Mutating a minibinder against a CarD-like/TRCF domain

The starting design was a 73-residue minibinder, modelled against a CarD-like/TRCF domain from Eubacteriales.

Target: MFRIGEHVMYRNIGICEVEAIGKIGFSSDKEKEYYTLRPLCATNNSRFYVPVGASASMRNIISRQEAYRYLAELESMQTKPFCAAKQTQLTAHYDELLTKYDVTDHLILFKELCQKEKKIKEDGKKFGQRESVYKNQVEKLLIDEFAYALDETPGASKERLYKALITC

Starting binder: EDEFKKIAKSFLEQLAKQDVYIDLSVEEIVEFLKKLYEYSPEDFEFLVERKNNPFLFLDFFMFLEEEFEEEEQ

A binder loop, residues 19 to 23, paired backbone to backbone with the target's Arg47 and Tyr49. Binder helix 3 lay against the target helix bearing Gln129, Arg130 and Tyr134, while helix 4 reached from that helix to the target's Ile13, Phe48 and the loop around Thr43.

All structures and binding effects here were computed, not measured. Each variant was made from the incumbent, the best design so far, and compared with it. Mutations always refer to the binder.

With Tyr21 to Trp, Glu45 to Lys, Phe46 to Glu and Phe60 to Trp, predicted binding went down. Trp21 kept the tyrosine's packing but lost its hydrogen bond to the backbone of target Ser28. Glu46 traded the target's Val133 and Tyr134 for a salt bridge with Arg130, and Trp60 lost target Leu98 and Gln137. The new charge pair apparently did not cover these losses.

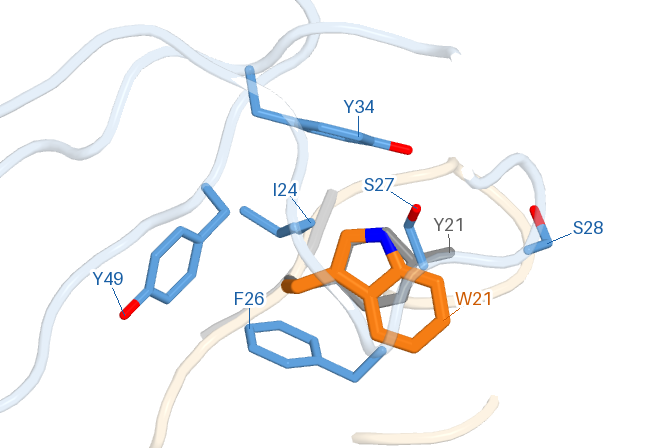
Tyr21 to Trp near target Phe26, Ser28 and Tyr49, with the old side chain gray, the new one orange and target residues blue. These views use one predicted model apiece and draw its polar contacts as dashes; the text follows the consensus of the predictions, so the two can differ.

With Tyr21 to Gln and Phe46 to Tyr installed, the binder was predicted to be far inferior. Gln21 retained the target's Phe26 and Tyr49 but lost Ile24, Ser27, Ser28 and Tyr34. Tyr46 kept its packing and added a hydrogen bond to target Tyr134. The missing ring at 21 was the more visible loss, though neither mutation was tested alone.

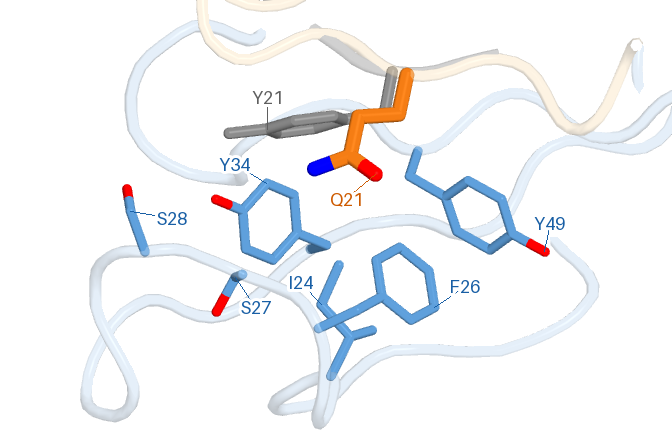
Tyr21 to Gln near target Ile24, Phe26 and Tyr49.

The variant combining Tyr21 to Lys, Ile22 to Leu, Leu58 to Lys and Glu66 to Phe fell far below the incumbent in predicted binding. No reliable complex emerged, so its contacts could not be read. Lysines had replaced two side chains that covered greasy target surface, including Phe26 and Phe48.

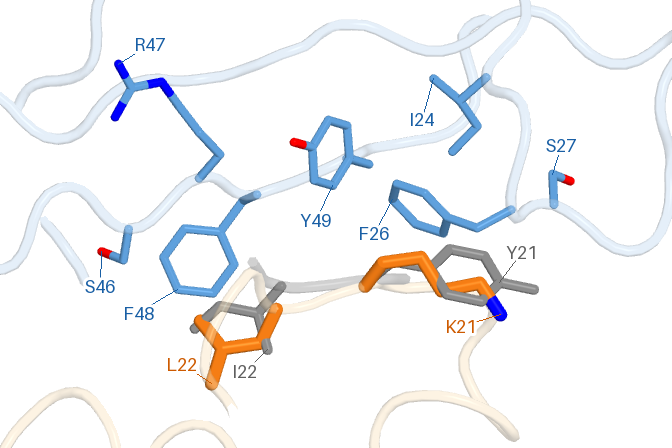
Tyr21 to Lys and Ile22 to Leu near target Phe26, Phe48 and Tyr49.

Asp19 to Gln, Val20 to Ile, Asp23 to Tyr and Phe46 to Gln were expected to lower affinity sharply. Gln19 reduced a salt bridge with target Lys32 to a hydrogen bond, and Gln46 let go of target Val133 and Tyr134. Ile20 only grazed the target, and Tyr23 kept the backbone pairing. The lost charge and ring were plausible causes.

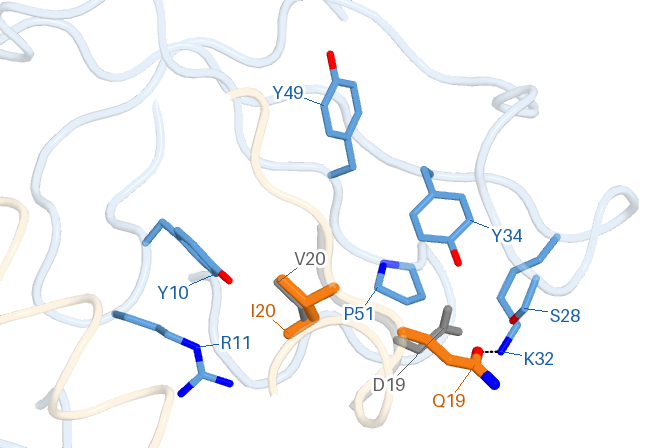
Asp19 to Gln and Val20 to Ile near target Tyr10, Lys32 and Tyr34.

Once Asp19 to Ser and Tyr21 to Arg were made, the modelled interaction was undermined. Ser19 hydrogen-bonded to target Lys32 but lost the salt bridge and the contact with Tyr34. Arg21 held only target Phe26 and Tyr49. The backbone pairing survived, suggesting that the loop needed its side chains too.

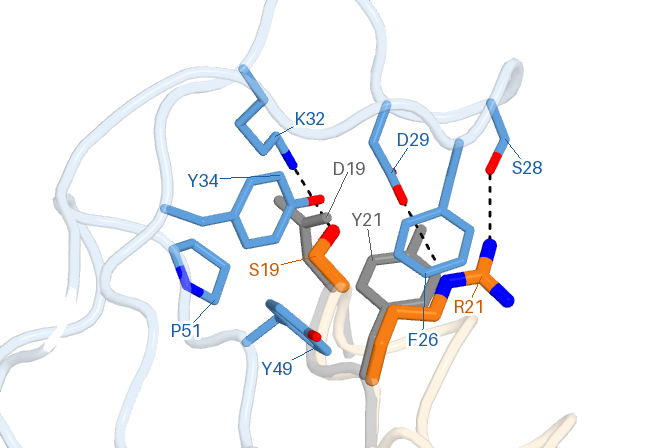
Tyr21 to Arg and Asp19 to Ser near target Phe26, Lys32 and Tyr34.

With Val20 to Leu, Arg50 to Pro, Phe55 to Val and Phe60 to Tyr, predicted binding dropped steeply. The binder could not be placed with confidence. Proline, lacking a backbone NH, may have disturbed helix 3 where Arg50 had hydrogen-bonded to target Tyr134.

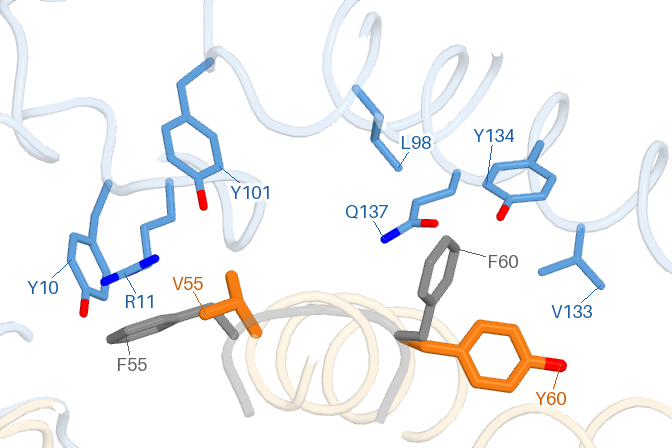
Phe60 to Tyr and Phe55 to Val near target Arg11, Leu98 and Tyr134.

Asp19 to Ile with Arg50 to Val gave a much poorer binder in the prediction. Ile19 rested against the target's Lys32 and Pro51 but could form neither of the aspartate's polar bonds, and Val50 made no lasting contact. Binder Asp59 gained a salt bridge with target Arg11, apparently too little compensation.

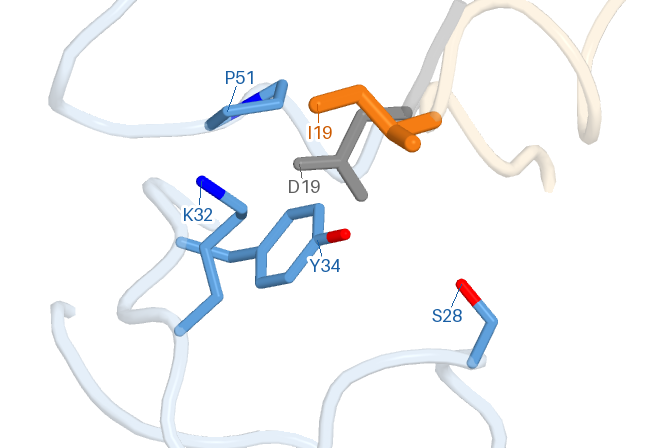
Asp19 to Ile near target Lys32, Tyr34 and Pro51.

The set Tyr21 to Ile, Ile22 to Glu, Asp23 to Lys and Asp59 to Gln badly underperformed the incumbent in computed binding. Its placement was uncertain. Three consecutive residues of the pairing loop had changed, and an acid probably suited target Phe48 poorly compared with isoleucine.

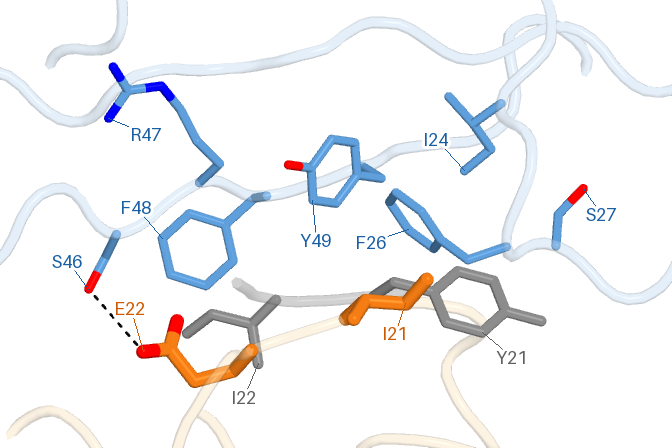
Tyr21 to Ile and Ile22 to Glu near target Phe26, Phe48 and Tyr49.

Asp19 to Met and Phe46 to Lys were expected to weaken affinity greatly. No dependable binding geometry was found. Methionine could not pair with the charge of target Lys32, and lysine may have been repelled by target Arg130, against which the phenylalanine had lain.

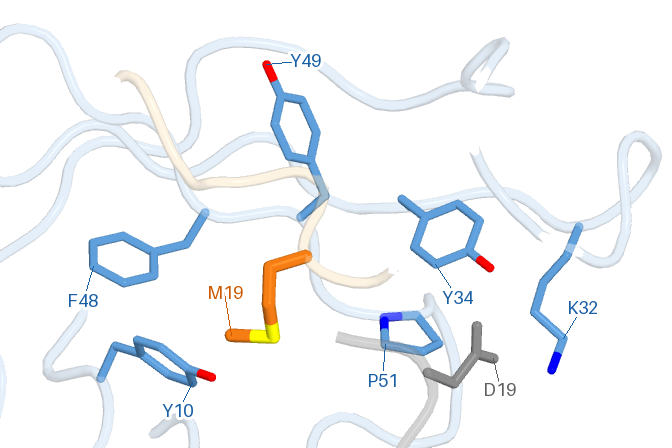
Asp19 to Met near target Lys32 and Tyr34, with the variant laid onto the earlier design's pose.

Once Tyr21 to Phe, Glu49 to Ile, Leu58 to Arg and Phe60 to Leu were made, the predicted interaction was severely weakened. Phe21 kept its packing but had no hydroxyl for target Ser28. Ile49 gave up a salt bridge with target Arg130, and Leu60 lost steady contact altogether. Arg58 stayed on the target's Ile13 and Phe48 and hydrogen-bonded to Ser46, perhaps at the cost of putting charge on a hydrophobic patch.

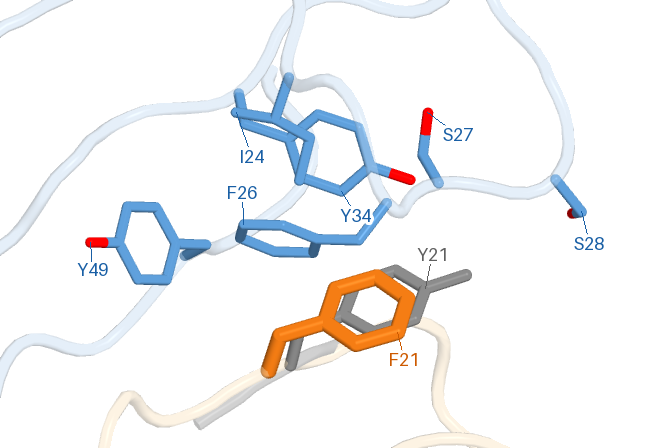
Tyr21 to Phe near target Phe26, Ser28 and Tyr49.

With Tyr21 to Ser and Glu65 to Ala, computed binding declined. Ser21 kept only the backbone bond to target Tyr49, and Ala65 lost the hydrogen bond to target Asn44. The contacts did not explain why this cost less than the variant carrying Gln21, which had kept more packing.

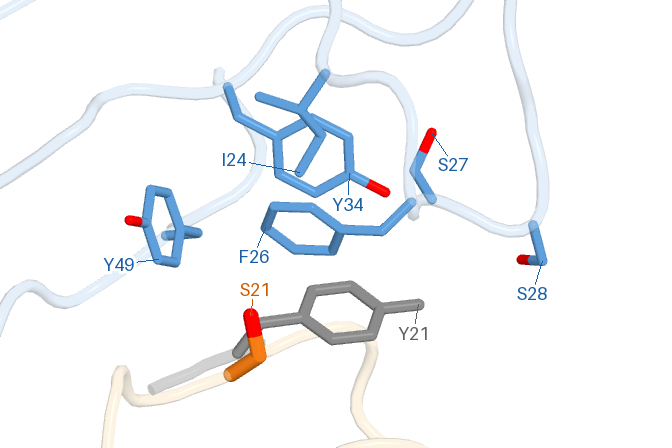
Tyr21 to Ser near target Phe26, Tyr34 and Tyr49.

With Val20 to Gly, Tyr21 to Trp, Leu24 to Gln and Leu64 to Asp installed, the binder was predicted to be much worse. No trustworthy complex was obtained. Trp21 had been accommodated earlier, and the other three original residues only brushed the target, so they may have mattered for the binder's own fold.

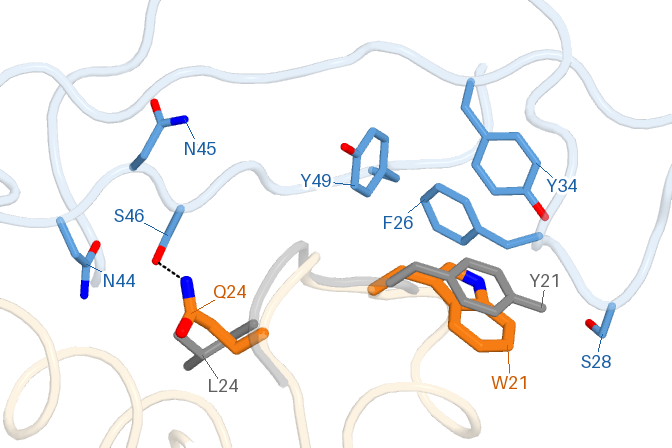
Tyr21 to Trp and Leu24 to Gln near target Phe26, Ser46 and Tyr49.

The pair Asp59 to Glu and Glu66 to Asn outperformed the incumbent in predicted binding and replaced it. Asp59 had hydrogen-bonded to target Asn12. One carbon longer, Glu59 formed a salt bridge with the target's Arg11, hydrogen-bonded to Tyr101 and packed against Asn12 and Ile13. Asn66 exchanged a salt bridge with target Lys140 for hydrogen bonds to the backbone and side chain of Thr43. Either could have supplied the gain.

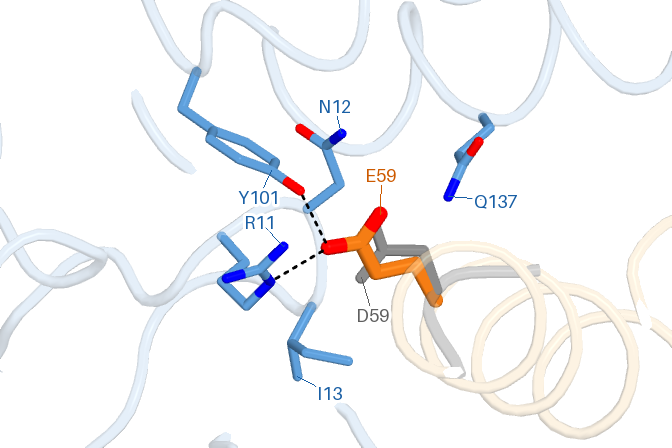
Asp59 to Glu near target Arg11, Asn12 and Tyr101.

Asp23 to Ser, Leu58 to Met, Phe60 to Arg and Glu69 to Asn were expected to raise affinity, and this variant became the incumbent. Ser23 preserved the backbone bonds to target Arg47. Flexible Met58 added target Tyr10 to Ile13 and Phe48. Arg60 replaced the ring's packing with a salt bridge to target Asp95 and a hydrogen bond to Tyr134, and binder Arg50 now paired with Asp95 too. Asn69 gained a hydrogen bond to target Thr43. Better charge matching was a plausible, though unisolated, contributor.

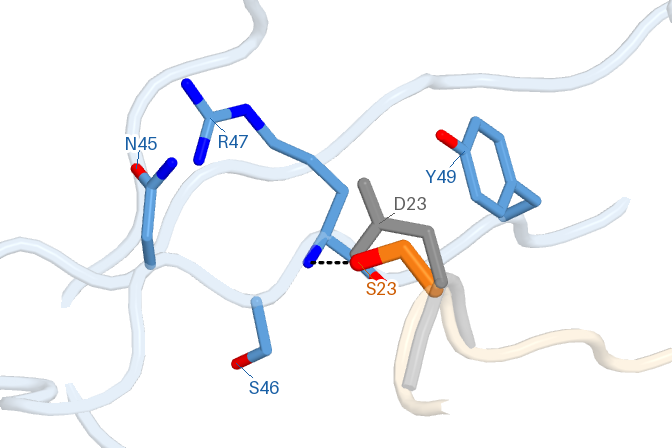
Asp23 to Ser near target Ser46, Arg47 and Tyr49.

Once Glu42 to Thr, Phe55 to Leu, Leu56 to Phe and Glu59 to Ala were made, the modelled interaction was heavily undermined. Ala59 lost the bonds to the target's Arg11, Asn12 and Tyr101, and helix 3 lost its hydrogen bond to Gln129. Leu55 stayed on target Arg11, while Phe56 moved from Thr99 to Leu98 and Tyr134. The new packing seemingly could not replace the polar network.

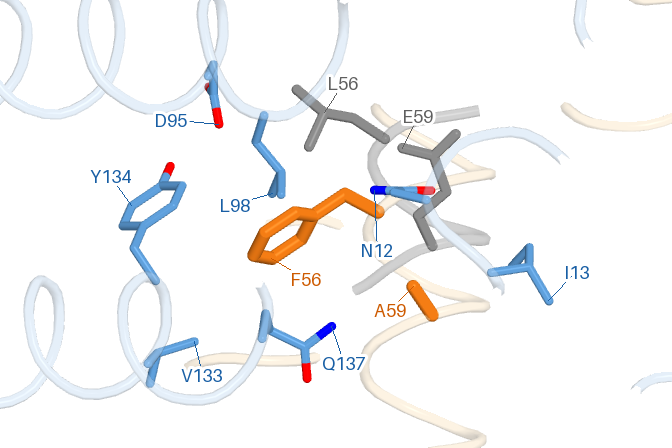
Glu59 to Ala and Leu56 to Phe near target Asn12, Leu98 and Tyr134.

With Tyr21 to His, Phe55 to Met, Glu59 to Gly and Phe63 to Met, predicted binding fell a long way. His21 lost the target's Ile24, Ser27 and Ser28, and Met63 lost Val133. Gly59 made only a backbone bond to target Gln137 and may have loosened helix 4. Met55 gained target Tyr10, Asn12 and Ile13, without rescuing the variant.

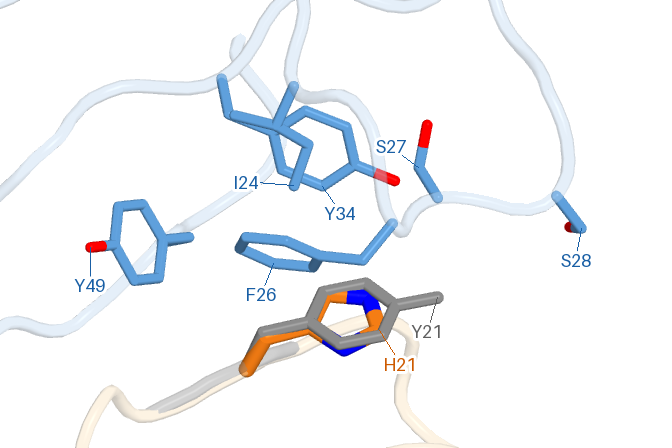
Tyr21 to His near target Phe26, Tyr34 and Tyr49.

With Leu24 to Asn and Ser25 to Thr installed, the binder was predicted to be about equivalent, and the incumbent stayed. Asn24 swapped packing against target Ser46 for a hydrogen bond, and residue 25 had no stable contact before or after. This edge of the interface appeared tolerant.

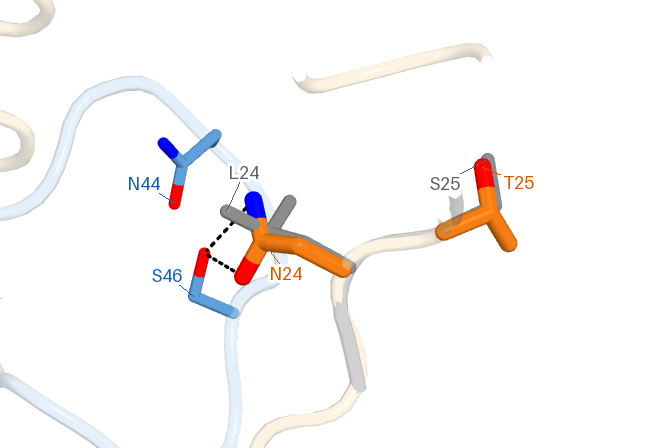
Leu24 to Asn and Ser25 to Thr near target Asn44 and Ser46.

The combination of Phe46 to Leu, Arg50 to Tyr, Arg60 to Tyr and Phe63 to Ile underperformed the incumbent in predicted binding. Both salt bridges to target Asp95 disappeared, although Tyr50 hydrogen-bonded to Tyr134 and Tyr60 touched Val133. Leu46 lost target Val133 and Tyr134, and Ile63 retained only Gln137. Lost charge and thinner packing probably both counted.

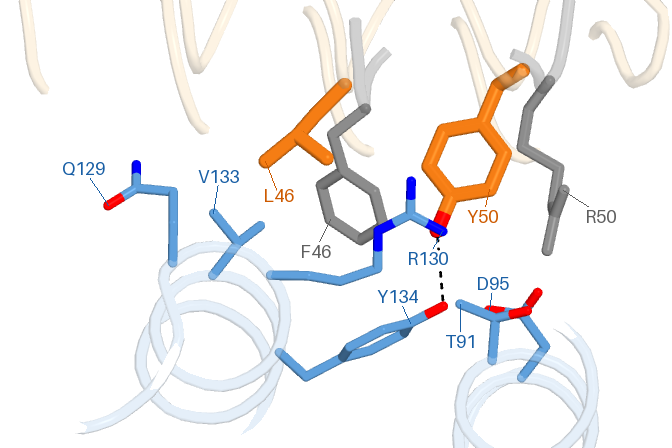
Phe46 to Leu and Arg50 to Tyr near target Asp95, Arg130 and Tyr134.

The best design carried Asp23 to Ser, Leu58 to Met, Asp59 to Glu, Phe60 to Arg, Glu66 to Asn and Glu69 to Asn. It was predicted to bind far better than the start, with a confidently modelled interface.

Final binder: EDEFKKIAKSFLEQLAKQDVYISLSVEEIVEFLKKLYEYSPEDFEFLVERKNNPFLFMERFMFLENEFNEEEQ

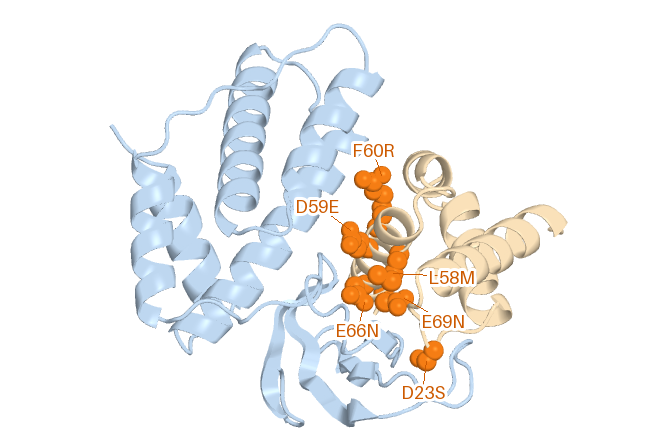
The final complex, with the target pale blue, the binder pale orange and side chains that differ from the start as orange spheres.

Since mutations always came in groups, each positional preference is an inference. In the binder loop, the predictions favored an acid at 19 for target Lys32, tyrosine at 21 to cover Ile24, Phe26, Tyr34 and Tyr49 while hydrogen-bonding to Ser28, and intact backbone pairing with Arg47 and Tyr49. On the binder helices, they favored phenylalanines at 46 and 63 around target Val133, and hydrophobic side chains at 58 and 62 over Ile13 and Phe48. The preferred polar partners were Glu49 for target Arg130, Glu59 for Arg11, Asn12 and Tyr101, arginines at 50 and 60 for Asp95, and asparagines at 66 and 69 for Thr43.

The predictions argued against replacing Asp19, Tyr21 or Phe46, shortening Glu59 to alanine or glycine, putting charge against target Phe48, and introducing proline or glycine into the binder's contacting helices.